# Fitting a minibinder to a DUF6477 family protein

This site on a DUF6477 family protein from Planktomarina poses a mixed chemical problem: nonpolar side chains lie among many arginines and lysines, so a binder must cover greasy surface while accommodating positive charge. Every structure and binding outcome here is computed, and none has been measured.

Target sequence: MRHIELRLNTLKRPKLMLEAARNGLASYDPSRHLPGLLGGSLHRSKTGQLDCLLDIEETYNRLRKEKRAEYSPARHIRYLIAILAEYSSLKKT

The starting binder, an 86-residue helical minibinder, is the first lead: SRRELRREYLRRAARVFPFKGEAAMRLVAEILRASERPGISPEERRFYEELADEVVLLYFRAIRDSLPPDLRRELEEFIAEMEALQ

Structure prediction before any mutation:
């Protein structure tokens, strides 16, 4: 938990990207969406799944900062939605 | 045709901009789910992925004038970065 909180507290993203992600929470369903996001990491613990999402999101943020053609804002927001939702779920346990 | 499909998604997007951020992100999620359909061709997957990104950028442009100045500047920088990738 403290490791995850540190990673989240150092997350520096545009406020508009985070706000778009918050707007996506209402339509997020982990049973439908999480398998496609995690693939083989789906069998990991909740903390391990969140670490995986954070790793993938970090790759998208690097693509954005480096202005790479493969960057997708829609997919970046999708990972941010999942991170926010799964972190909220983890805190309740 | 793909041109007709794109136009229909963009019409739906225009109906929810700028006042319904949850509806806009729901539409983006719907388009991304279409890109993940089993058996989808790489060509179809790219079409939906690019459409989802287009809808995100159009949403940001539509809310631009309703933002406080600091958020508007952030938005304009983001849009300029994304358009440079085109």
């Amino acid at each position: 938990m403290r490791h995850i909180e540190l990673r989240l507290n150092t997350l520096k993203r545009p406020k508009l990207m985070l706000e778009a992600a918050r707007n996506g929470l209402a339509s997020y369903d982990p049973s439908r969406h999480l398998p496609g996001l995690l693939g083989g990491s789906l069998h990991r613990s909740k903390t391990g799944q969140l670490d995986c999402l954070l790793d993938i999101e970090e790759t998208y943020n690097r693509l954005r900062k480096e202005k790479r053609a493969e960057y997708s804002p829609a997919r970046h927001i999708r990972y941010l939605i999942a991170i926010l939702a799964e972190y909220s779920s983890l805190k309740k346990t | 045709s793909r041109r007709e499909l794109r136009r229909e998604y963009l019409r739906r997007a225009a109906r929810v901009f700028p006042f319904k951020g949850e509806a806009a992100m729901r539409l983006v999620a719907e388009i991304l789910r279409a890109s993940e359909r089993p058996g989808i061709s790489p060509e179809e997957r790219r079409f939906y992925e690019e459409l989802a990104d287009e809808v995100v950028l159009l949403y940001f442009r539509a809310i631009r004038d309703s933002l406080p100045p600091d958020l508007r500047r952030e938005l304009e920088e983001f849009i300029a970065e994304m358009e440079a990738l085109q």

All mutations are in the binder, and each mutant is built on the current lead and compared with it.

## The tip of helix 4 and the face of helix 2

Binder Y59 grazes target N23, and L85 packs on target K67, R68 and Y71. Would Y59M + L85F lose grip on the target?

Prediction: Yes, its grip loosens greatly. M59 grazes target A20, F85 adds target R64, and binder F60 loses target M17. The larger ring may fit poorly, but either mutation could be responsible.

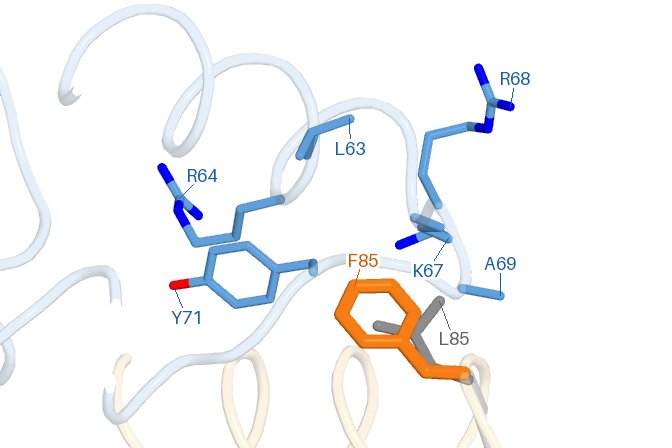
L85F beside target R64, K67, R68 and Y71, with the old side chain gray, the new one orange and target residues blue. Throughout, dashed lines are the polar contacts of just the one model drawn; the discussion ignores those that don't recur across predictions.

Binder R33 sits near the like-charged target R32, while E49 forms a salt bridge with target R75. True or false: R33E + E49H would boost affinity.

Prediction: True, affinity rises, and this mutant becomes the current lead. E33 forms a salt bridge with target R32 and hydrogen-bonds to and packs on target H33; H49 packs on target R75. Turning repulsion into attraction probably helps, though neither mutation is tested alone.

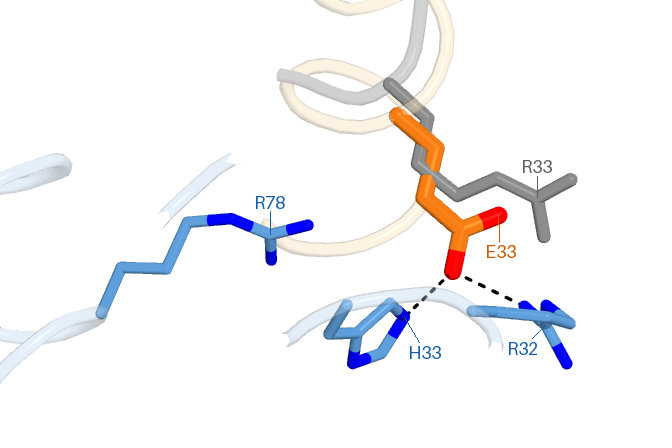
R33E beside target R32, H33 and R78.

Binder M25 packs on target A20, N23 and G24. Would M25A beat the current lead?

Prediction: Probably not; they bind about equally, and the lead stands. A25 keeps only target N23. Some packing disappears elsewhere while binder E36 gains a salt bridge to target R75, which may offset the losses.

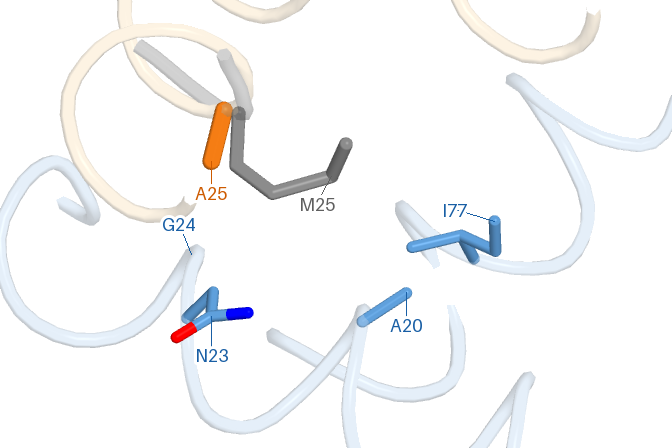
M25A beside target A20, N23 and G24.

Binder E33 engages target R32 and H33, and L67, in a loop, packs on target L16. Would E33K + L67I lose grip?

Prediction: Yes, its grip loosens. K33 makes just a hydrogen bond to the backbone of target R32, and I67 only brushes target L16. The lost charge pairing is the likelier cause.

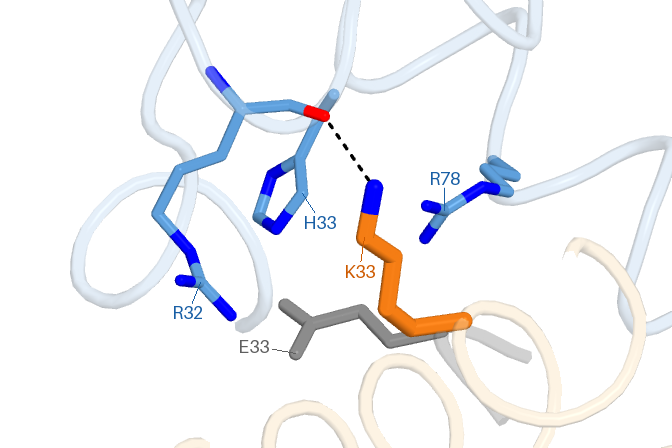
E33K beside target R32 and H33.

## Helix 3 and the surrounding contacts

Binder A52 lightly touches target A74. True or false: A52S would boost affinity.

Prediction: False; affinity stays about level, and the lead is unchanged. S52 makes the same faint contact, and its hydroxyl apparently finds no target partner.

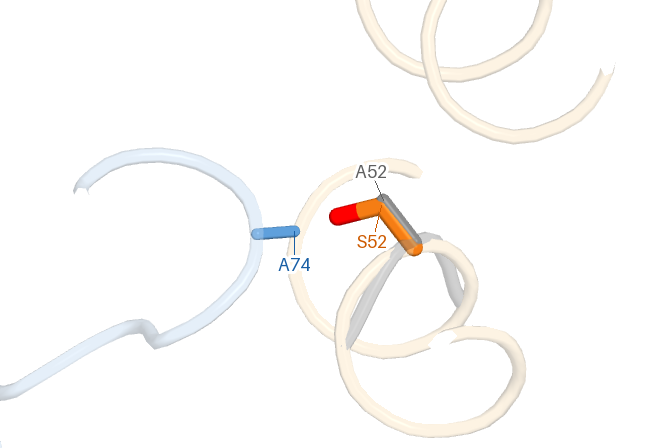
A52S beside target A74.

Binder E36 forms a salt bridge with target R78, and F60 packs on target L16, M17 and A20. Would E36A + F60V outbind the current lead?

Prediction: Probably not; it falls far short. Neither new residue holds a steady target contact, and binder V56 loses target I77. Removing both an ion pair and nonpolar bulk plausibly explains the drop.

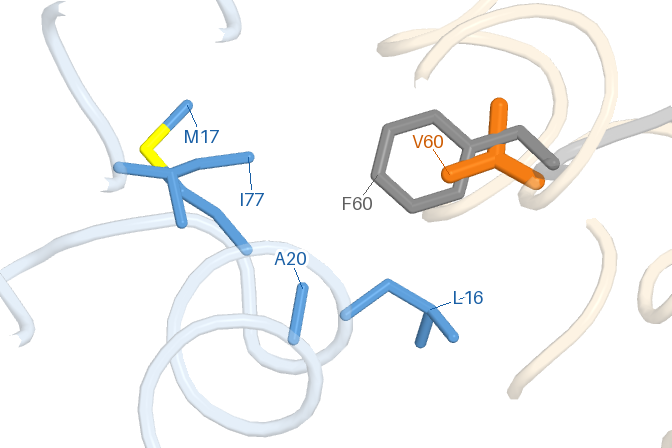
F60V beside target L16, M17, A20 and I77.

Binder E33 pairs with target R32, and L71 packs on target K15. Would E33R + L71F lose grip?

Prediction: Yes, it holds less tightly. F71 still packs on target K15, but R33 again puts positive charge beside target R32. Together with the lysine mutant, this suggests that position 33 suits an acid.

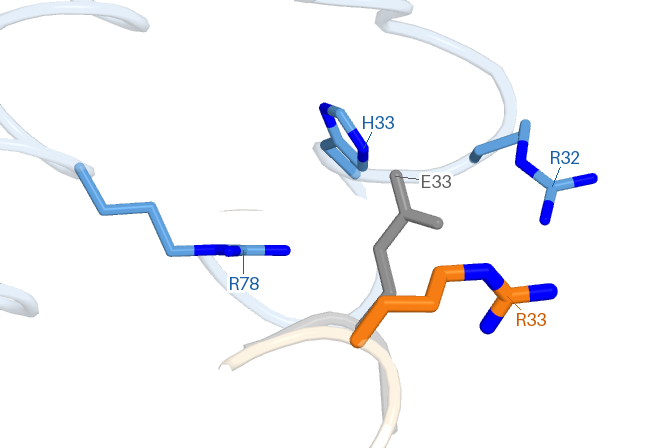
E33R beside target R32 and H33.

Binder L32 packs on target A74 and R78, and L85 on target K67 and R68. True or false: L32I + L85F would raise affinity.

Prediction: False; affinity falls. I32 keeps the same partners, while F85 trades target R68 for Y71. Phenylalanine at 85 again accompanies a decline, although isoleucine's branching could also disturb helix 2.

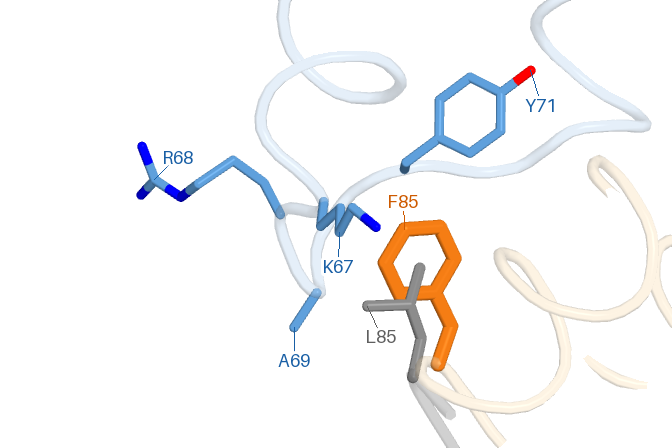
L85F beside target K67, R68, A69 and Y71.

Binder L5, in helix 1, has no steady target contact, and L67 packs on target L16. Would L5I + L67V beat the current lead?

Prediction: Most likely, yes, and it becomes the current lead. I5 stays off the interface and V67 only skims target L16. Binder E81 gains a salt bridge to target R64 and L85 shifts from target R68 to Y71, while F60 loses target A20. These contacts do not clearly explain the gain.

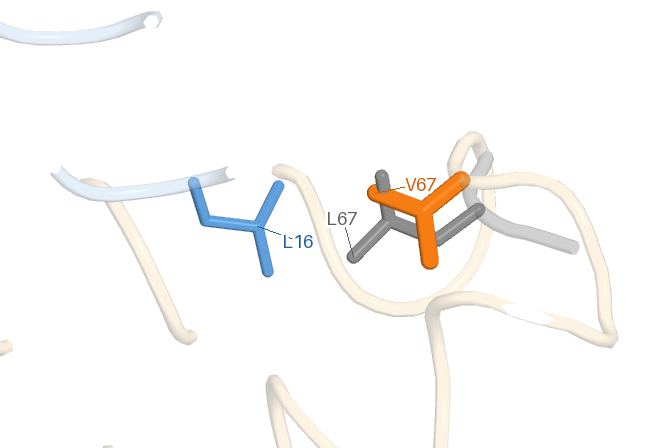
L67V beside target L16.

## Polar contacts and neighboring packing

Binder D53, in helix 3, hydrogen-bonds to target S72 and the backbone of A74, and packs on S72 and P73. Binder F60 packs on target L16. Would D53G + F60N lose grip?

Prediction: Yes, drastically, and the complex cannot be modelled with confidence. New contacts are therefore unknown. Glycine has no side chain for those hydrogen bonds and asparagine suits nonpolar packing poorly, so both may contribute.

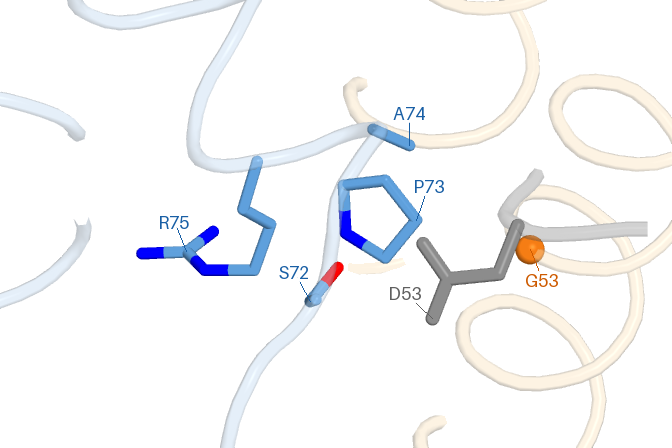
D53G, laid onto the earlier design's pose, beside target S72, P73 and A74.

Binder E22 packs on target N23, and E36 pairs with target R78. True or false: E22Y + E36W would boost affinity.

Prediction: False; affinity goes down. Y22 still meets target N23, and W36 spreads over target H33, G36, L37 and R78. The broader packing may not repay the lost salt bridge.

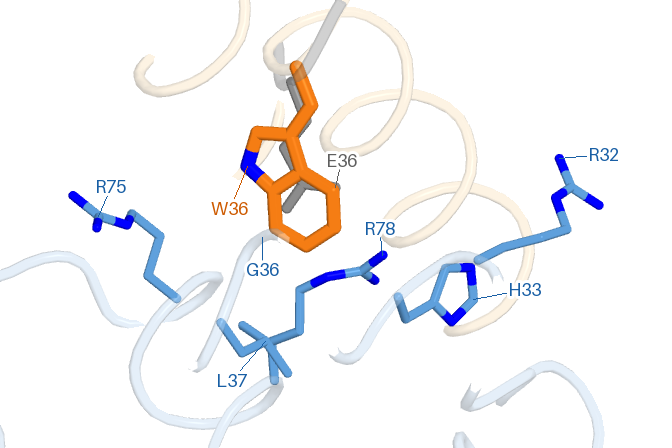
E36W beside target H33, G36, L37 and R78.

Binder V56 packs on target A74 and I77, and L85 on target K67 and Y71. Would V56M + L85Y outbind the current lead?

Prediction: Probably not; it falls short. M56 keeps its partners. Y85 hydrogen-bonds to the backbone of target K67 and R68 and packs on both and on A69, but leaves Y71. Either larger residue may strain the fit despite the added bonds.

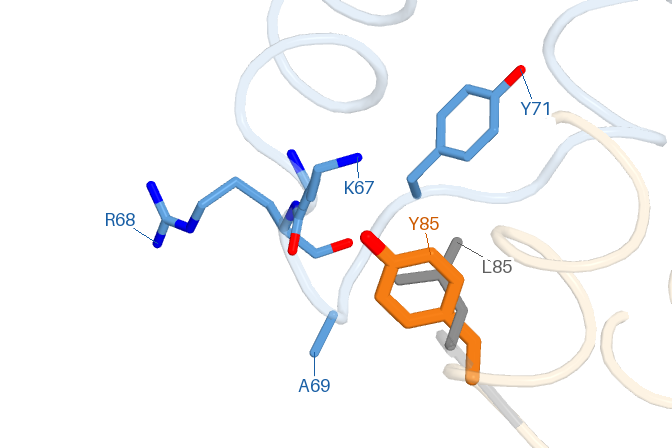
L85Y beside target K67, R68, A69 and Y71.

Binder D53 hydrogen-bonds to target S72 and A74, and E81 forms a salt bridge with target R64. Would D53Y + E81D lose grip?

Prediction: Yes, its grip loosens sharply. Y53 only packs on target P73, and D81 switches its salt bridge to target K67. The missing hydrogen bonds are the likelier cause, since aspartate is well suited to the exposed backbone NH groups at the start of a helix, where target A74 lies.

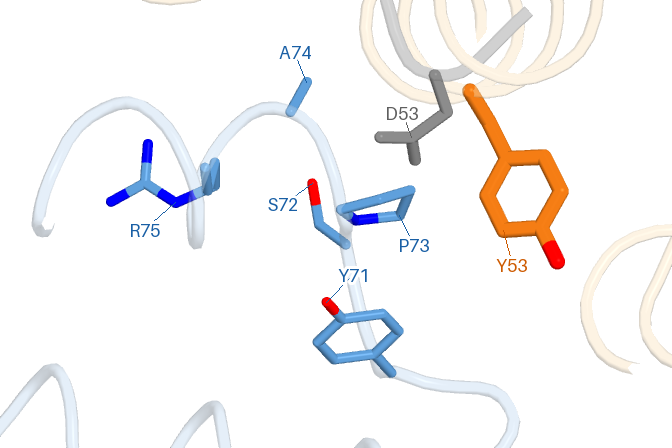
D53Y beside target S72, P73 and A74.

## Around target L16 and A74

Binder L75, in helix 4, packs on target L16. True or false: L75I would boost affinity.

Prediction: True, affinity goes up, making this the current lead. I75 keeps target L16, which binder I63 now also reaches. Binder F78 gains target P14 and E22 gains target A26, while L71 and E74 give up contacts around target P14 and K15. The new shape seems to settle the neighboring nonpolar packing.

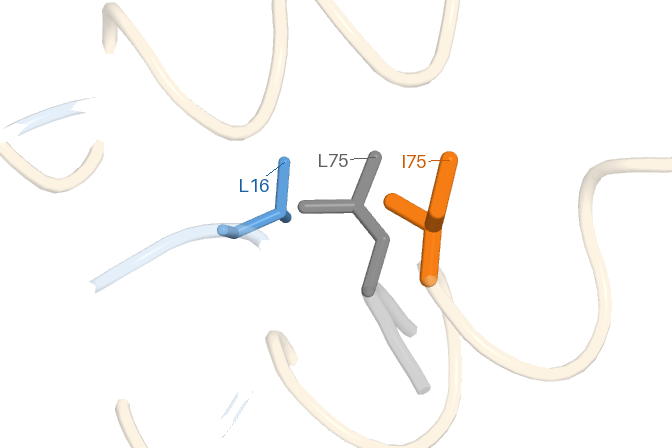
L75I beside target L16.

Binder F60 packs on target L16. Would F60V alone beat the current lead?

Prediction: Probably not; it binds less well. V60 still touches target L16, but the newly gained contacts of binder E22, I63 and F78 vanish. The phenyl ring probably supports the surrounding packing in a way valine cannot.

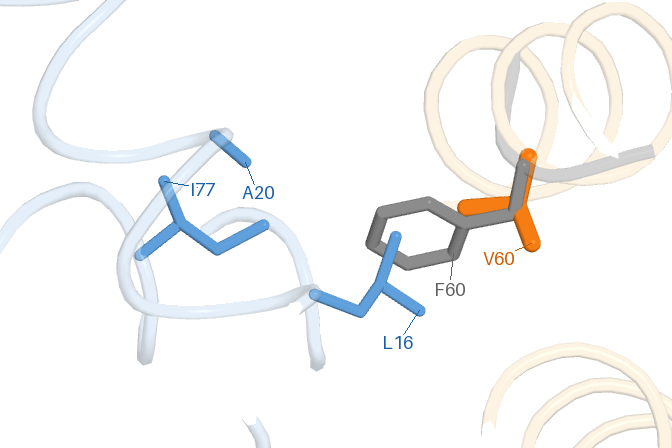
F60V beside target L16, A20 and I77.

Binder E36 now bridges target R75 and R78, and F60 rests on target L16. Would E36D + F60Y lose grip?

Prediction: Yes, its grip weakens. The shorter D36 reaches only target R78. Y60 keeps target L16 and hydrogen-bonds to its backbone, but the same contacts of binder E22, I63 and F78 disappear. Shorter reach, the added hydroxyl or both could be the cost.

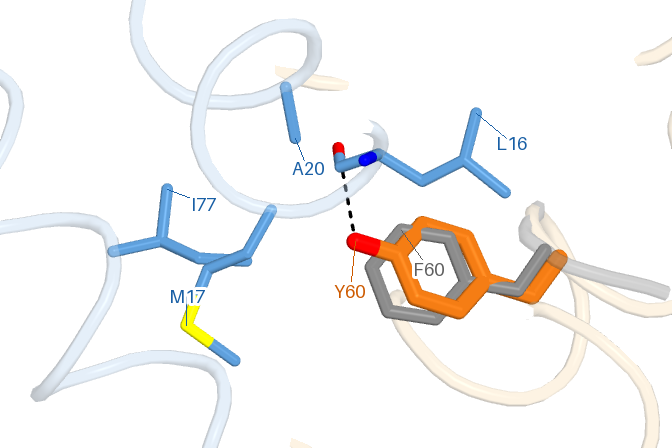
F60Y beside target L16, M17, A20 and I77.

Binder V28 grazes target A74, and Y59 grazes target N23. True or false: V28D + Y59F would raise affinity.

Prediction: False; affinity drops. D28 still brushes target A74 and F59 has no steady target contact, while binder I63, F78 and M82 each lose a packing partner. An unpaired charge at 28 may be unfavorable, but the mutations cannot be separated.

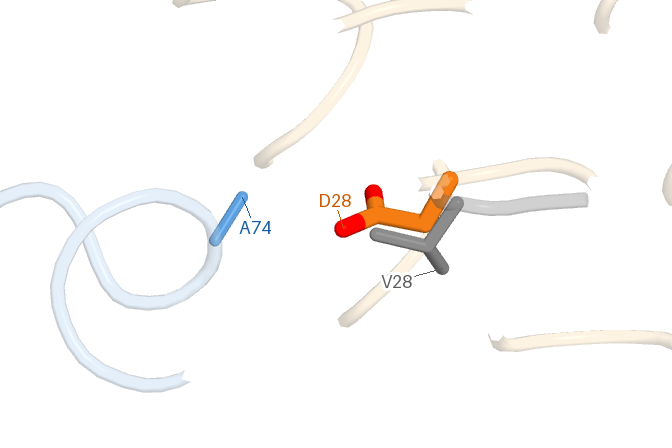
V28D beside target A74.

## What this target wants

The best design carries L5I + R33E + E49H + L67V + L75I and is predicted to bind far better than the start, with a confidently modelled interface.

Final sequence: SRREIRREYLRRAARVFPFKGEAAMRLVAEILEASERPGISPEERRFYHELADEVVLLYFRAIRDSVPPDLRREIEEFIAEMEALQ

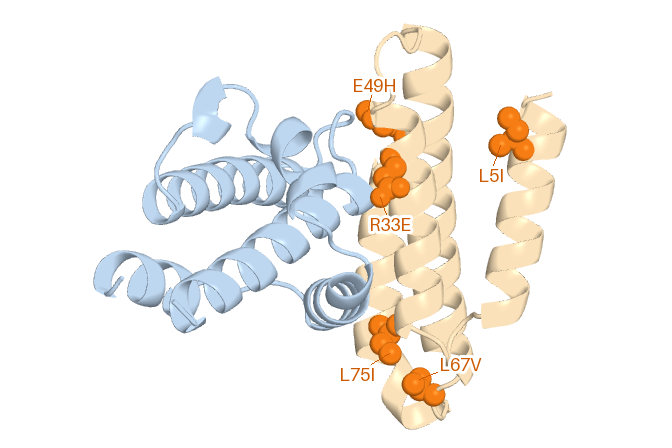
The final complex, with the target pale blue, the binder pale orange and side chains that differ from the start as orange spheres.

The predictions favor nonpolar packing around target L16, supplied by binder F60, I63, I75 and F78. Single mutations support phenylalanine over valine at 60 and isoleucine over leucine at 75. Binder L32 and V56 cover target A74, and M82 and L85 meet target Y71.

They also favor well-placed acids: binder E33 facing target R32 and H33, E36 long enough to reach target R75 and R78, and D53 hydrogen-bonding at target S72 and A74. Binder positions 25 and 52 tolerate the small side chains tried.

The predictions argue against positive charge at binder position 33, replacing D53, E36 or F60, and aromatic rings at 85, though most of this evidence comes from paired mutations. Extra contacts alone do not ensure tighter predicted binding.